# Shaping a minibinder for a glutathione S-transferase family protein

This site asked a binder to cover aromatic and aliphatic side chains on several helices while also satisfying the charged and hydrogen-bonding groups among them. The target was a glutathione S-transferase family protein from Gammaproteobacteria, and the minibinder had 73 residues. All structures and binding effects described here were computed, not measured.

Target sequence: MVDGDVTVWDSLAICEYLNDTYLAGDAWPSEPKQKAKARSIANEMHSGFNALRNELPMNIRATRCLQLSDATKKDIKRIDEIWSQQMHEYDTADTGGWLFGTWSIADMMFAPVVMRFRTYGIIVSDASRRYMAHVTECPTMQRWIADALKETDIVDADEAGVEL

Starting binder: SNLEPRAFLVDEGEDDDGNDVFTFYNAKNGKIYRLIAWANPRSTRLRLIDAKTGEVLLDDATFSDLKRYFDSQ

A model of the two together, with the target as the first chain:
């Protein structure tokens, strides 16, 4: 059914396609309550957090300090709640450290936010810091970071905050 | 383990026309792609771009075209 707000349908379908193309197996947790929650927070990330998206642009090479608006602080607080709740439930010695234990589209959607928080030195709870570490220490993410650091001239014309 | 993703979204947003834009890193070949999506009455249309060079790899494409492209890589 492709009528009305096609963009919402297309975005979720594209995420599922990208996940299916690059991961063998399920895009979502198999347990129904976990699947419903994973889809809910993935959609929340996709459709929201506009203040965060505008005030913390992607810049993997930089480390910055900046003043945050109340709207961005609210976005950060909500993300910290999401990450810490999932890490408290699923970050055990026997799990993979992703938001639902194993990788899902929820992690695909939040990986860019981890990089934004890293760039701008955003303070989060201890549990959320463990999630951020797990994502950044992932070999795939490390490879991307290494490749980005090799680029000779990245023009940061729209950087926010104070340089170190 | 089977927990390691082979790709990450680098960014996700919209272009000036309101089309969805997904930027992703493919660990298999080390390339960054931009995937732009828009509605053309009753279907999704896609443009795939090499994010580093700006080369348009697919234009006005379908999901089937996208699958065929990556299957051939």

Each round applied mutations to the best design so far, and only those that improved on it were kept.

## P to N at position 5, R to N at position 6

Predicted affinity hardly moved. In the binder's opening loop, proline had rested against target W98, W103 and C138, whereas N5 found no stable partner. Binder N6 traded packing on target Y22 and L23 for a hydrogen bond to the L23 backbone. New contacts in the shifted pose may have offset the losses.

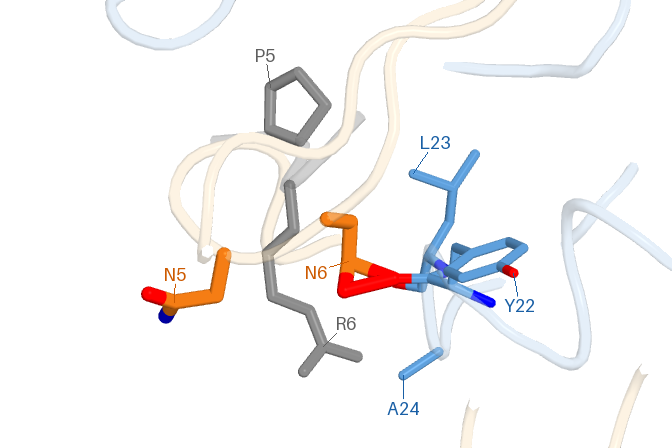
Binder N5 and N6 (orange) with the old side chains (gray) overlaid on the new pose, near target Y22, L23 and A24 (blue). These views use one predicted model apiece and draw its polar contacts as dashes; a bond that most other predictions lack is treated as absent in the text.

## R to V at position 6, A to M at position 7

This pair ranked level with the start. Valine still touched target Y22 and L23, and the longer methionine in strand 1 added target L18 and M108. Binder E12 lost its salt bridge to target R53, possibly cancelling the extra nonpolar contact.

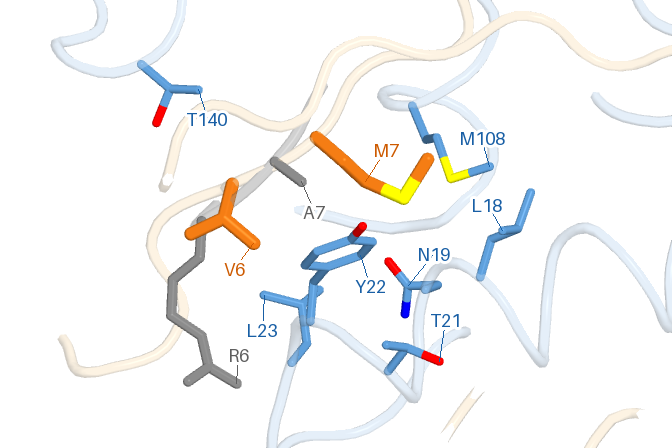
Binder V6 and M7 among target L18, Y22, L23 and M108.

## L to Q at position 3, P to W at position 5

The calculation disfavored these loop mutations. Leucine and proline had both lain against target W98. The variant could not be placed reliably, so neither glutamine's polarity nor tryptophan's bulk could be singled out.

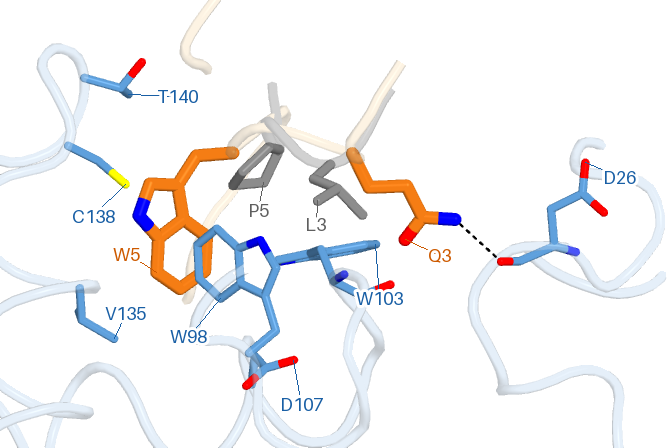
Binder Q3 and W5 with target W98, W103 and C138.

## P to L at position 5, D to F at position 20

Predicted binding was essentially unchanged. In a shifted pose, binder L5 retained contact with target W103 and the backbone hydrogen bond to target T140. In strand 2, phenylalanine replaced a hydrogen bond to target S11 with packing.

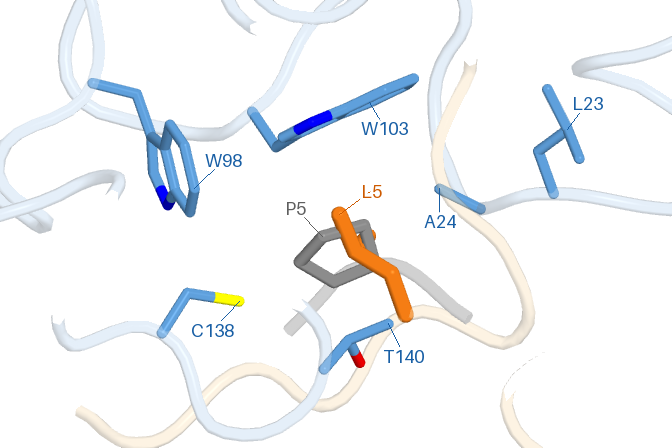
Binder L5 near target W98, W103 and T140.

## R to V at position 6, F to Y at position 22

The variant ranked worse than the start. Binder F22, in strand 2, had contacted target S11 and I14. Since valine had been tolerated in an earlier pair, tyrosine's added hydroxyl was the likelier cause, but no dependable pose supported that inference.

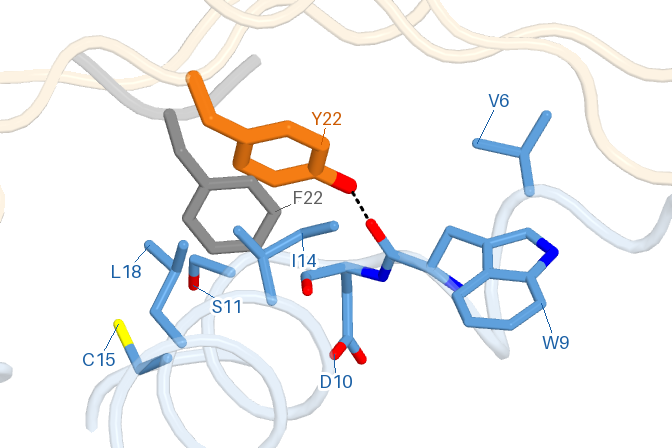
Binder Y22 with target S11, I14 and C15.

## R to K at position 6, F to M at position 8

Predicted affinity rose, and both mutations were carried forward. Binder K6 gave up target L23 but stayed against target Y22, adding a hydrogen bond between their backbones. In strand 1, methionine kept the ring's contacts with target A111, T140 and M141 while dropping W103 and C138. A flexible chain may have suited this hydrophobic patch, although neither mutation was tested alone.

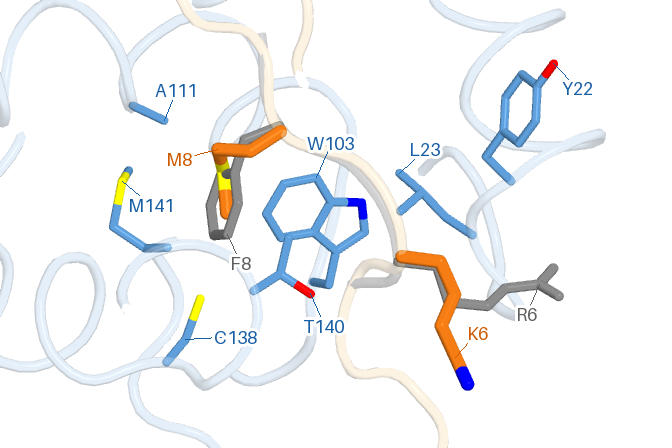
Binder K6 and M8 with target Y22, A111, T140 and M141.

## L to F at position 66, K to I at position 67

These helix mutations were inferior by the score to the new best design so far. Phenylalanine reached target L18 as well as Y17, while isoleucine lay against Y17 without the earlier backbone hydrogen bond. The added hydrophobic contact apparently did not compensate.

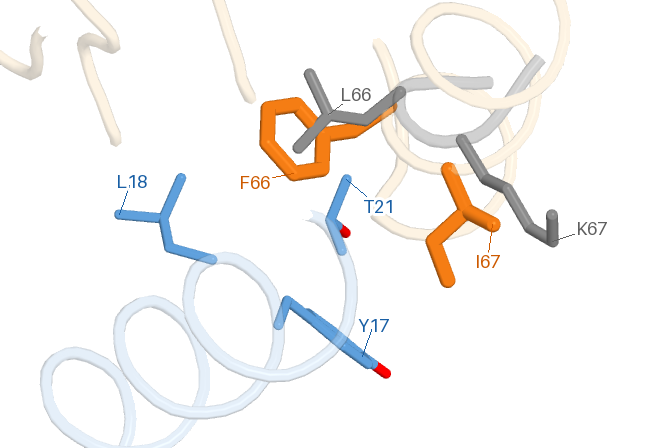
Binder F66 and I67 beside target Y17, L18 and T21.

## F to D at position 24, A to Q at position 37

Predicted binding was far weaker, and the pose became uncertain. Binder F24 in strand 2 had covered target L18, while binder A37 in strand 3 had only grazed target I14. Putting a carboxylate against leucine was plausibly costly, though the larger glutamine may have contributed.

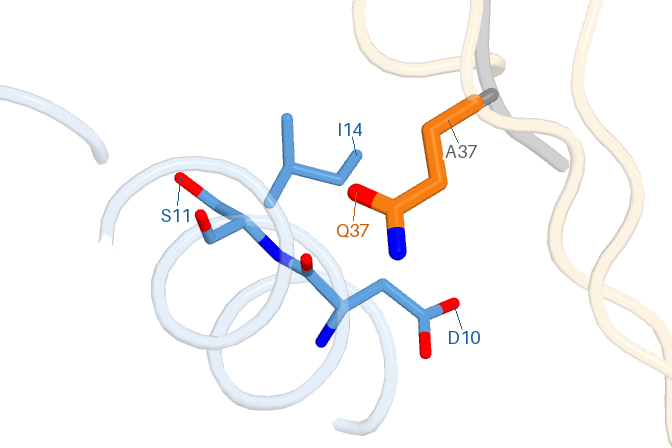
Binder Q37, overlaid on the earlier pose, near target D10, S11 and I14.

## E to W at position 12, K to A at position 67

Predicted affinity fell. Tryptophan in strand 1 spread across target M45, H46, R53, M109 and P112, but sacrificed glutamate's salt bridge to R53 and hydrogen bond to the H46 side chain. Binder A67 preserved the backbone bond to target Y17, which pointed toward the lost glutamate as the cause.

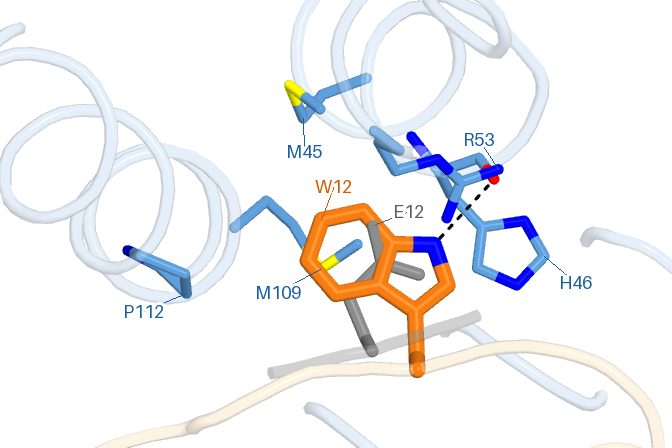
Binder W12 among target M45, H46, R53, M109 and P112.

## E to L at position 4, L to F at position 9

The calculation strongly disfavored this pair. Binder E4 in the loop had touched target P139, and binder L9 in strand 1 had nestled among target M108, M109 and P112. A rigid ring might have crowded that space, but no trustworthy pose was available to check.

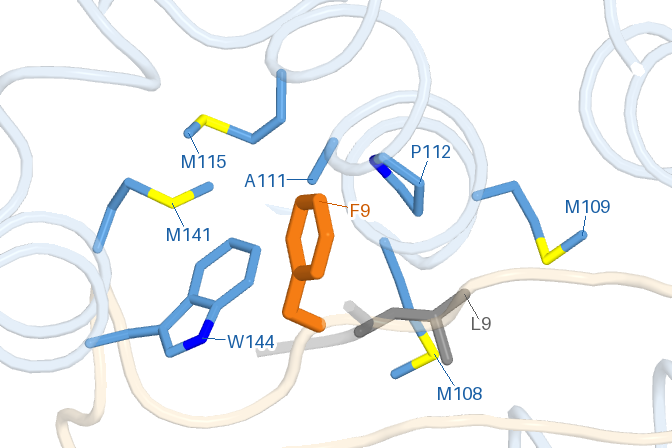
Binder F9, overlaid on the earlier pose, with target M108, M109 and P112.

## F to I at position 22, Y to R at position 25

This round's strand 2 mutations ranked worse. Isoleucine kept target S11 and I14 but lost C15. Arginine formed a salt bridge with target D147, yet gave up tyrosine's packing on target T140 and R143 as the pose moved. The charge pair may have been a poor substitute for the ring.

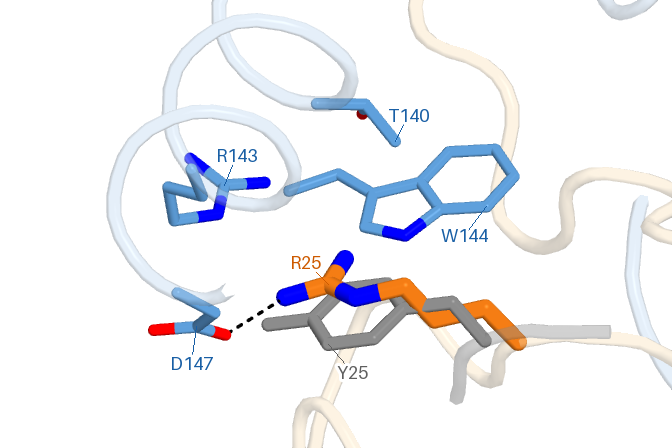
Binder R25 with target T140, R143, W144 and D147.

## A to I at position 7, F to V at position 22

Predicted binding was far stronger, making this the best design so far. Isoleucine contacted target L23 where alanine had met Y22, and valine reached target S11, I14 and C15 just as phenylalanine had. The binder shifted, and its E4 gained hydrogen bonds to target T140. Redistributing bulk may have let the strands settle better, but the credit belonged to the pair.

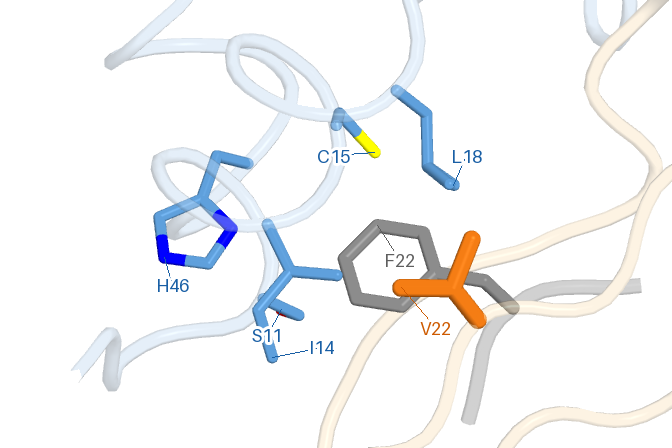
Binder V22 near target S11, I14 and C15.

## E to W at position 4, P to S at position 5

By the score, this variant was inferior. Glutamate had hydrogen-bonded to target T140 and paired with R143, whereas tryptophan moved to target N19, L23, W103 and M108. Serine held the backbone bond to target T140 but lost proline's contacts with W98 and W103. Either loss could have mattered.

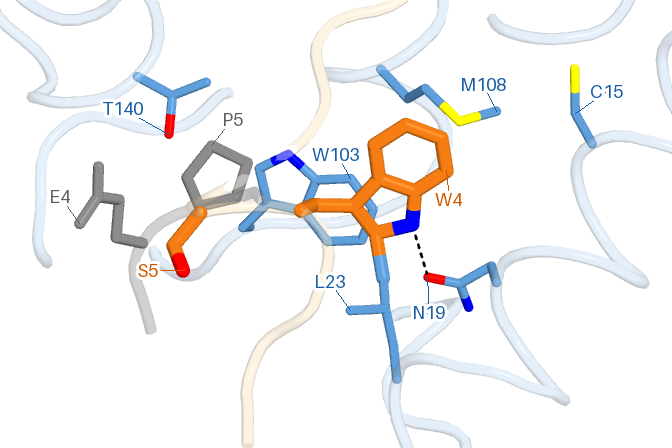
Binder W4 and S5, with the old binder overlaid on the new pose, near target N19, W103 and T140.

## V to S at position 21, T to L at position 44

These mutations lowered predicted affinity. Binder position 21, in strand 2, only skimmed target S11 before and after. In strand 4, leucine touched target W9 but had no hydroxyl to keep threonine's bond to the target V8 backbone. Binder E4 also lost its hydrogen bonds to target T140.

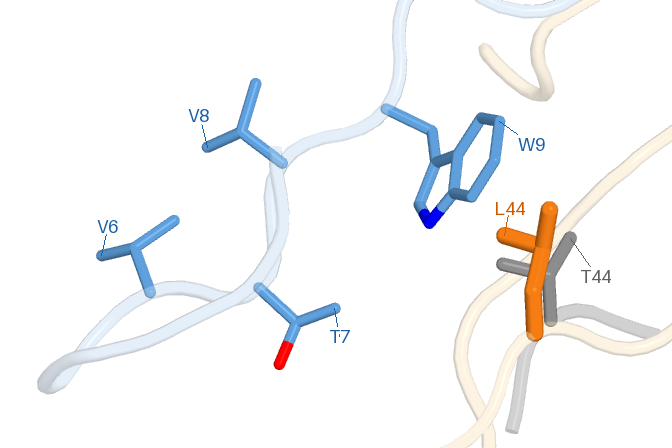
Binder L44 beside target V8 and W9.

## Y to V at position 25, R to L at position 45

The design ranked far worse. Tyrosine had lain across target T140, R143 and W144, hydrogen-bonding to D147 and the W144 backbone. In the altered pose, the short valine reached only T140. Binder position 45, in strand 4, had no lasting target contact either way, so losing tyrosine probably dominated.

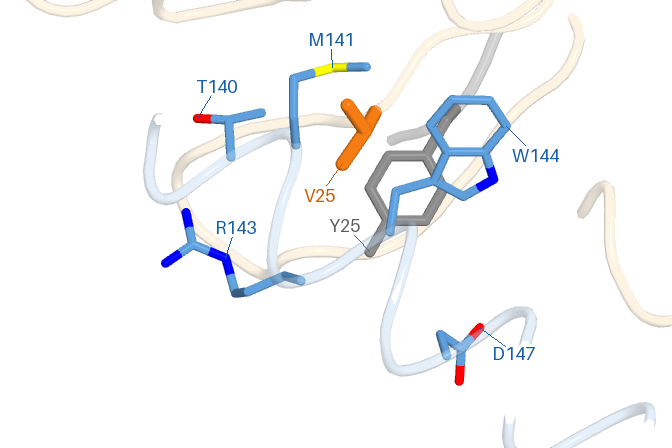
Binder V25 with target T140, R143, W144 and D147.

## E to S at position 12, V to I at position 21

Predicted binding weakened. Serine kept the backbone hydrogen bond to target R53 but lost the salt bridge and the bonds to target S11 and H46. Binder I21 remained peripheral, suggesting again that glutamate's reach and charge mattered.

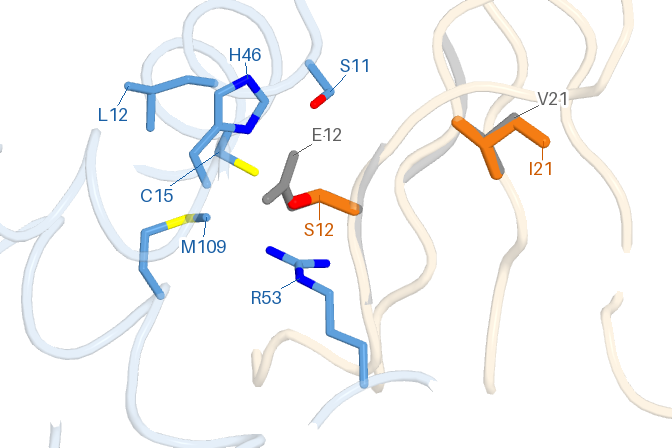
Binder S12 and I21 near target S11, H46 and R53.

## E to R at position 4, L to Q at position 66

The pair was disfavored by the calculation. Reversing the charge removed the links to target T140 and R143, leaving arginine without a consistent partner in a shifted pose. Glutamine hydrogen-bonded to target Y17 and Y22 where leucine had made little contact, apparently too small a gain to compensate.

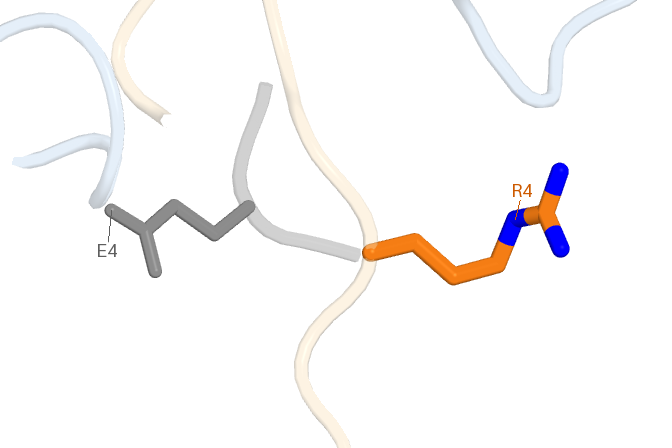
Binder R4, with the old binder overlaid on the new pose and no target residue near enough to draw.

## The resulting design

The best design overall carried R to K at position 6, A to I at position 7, F to M at position 8 and F to V at position 22. It ranked far better than the start, and its interface was predicted with confidence.

Final binder: SNLEPKIMLVDEGEDDDGNDVVTFYNAKNGKIYRLIAWANPRSTRLRLIDAKTGEVLLDDATFSDLKRYFDSQ

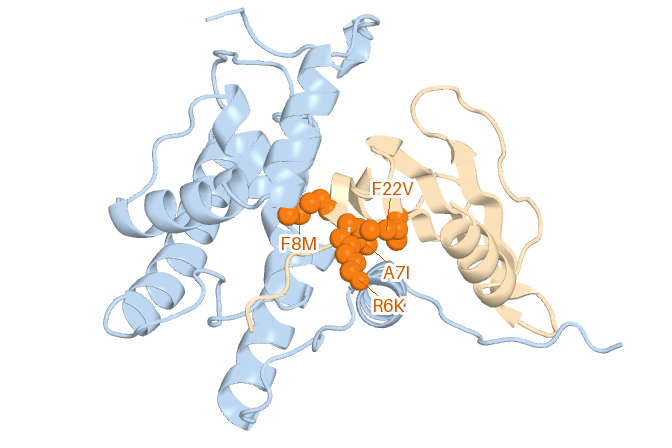
The final complex, with the target pale blue, the binder pale orange and the mutated side chains as orange spheres.

## What this target wants from a binder

The predictions favored medium-sized nonpolar side chains on the binder's strands: I7 against target L23, M8 among target W103, M141 and W144, L9 by target M108, M109 and P112, and V22 against target I14 and C15. Aromatic rings were favored at binder F24, over target L18, and Y25, along target R143 and W144 with a hydrogen bond to D147.

Around these, the calculation favored polar partners: binder E4 for target T140 and R143, binder E12 for target H46 and R53, and binder T44 for the target V8 backbone. Binder positions 5 and 6 tolerated several replacements.

Because mutations came in pairs, these preferences remained inferences. They argued against replacing either glutamate, putting a ring at position 9 or a charge at 24, removing the tyrosine at 25, or trading well-matched polar contacts for hydrophobic bulk.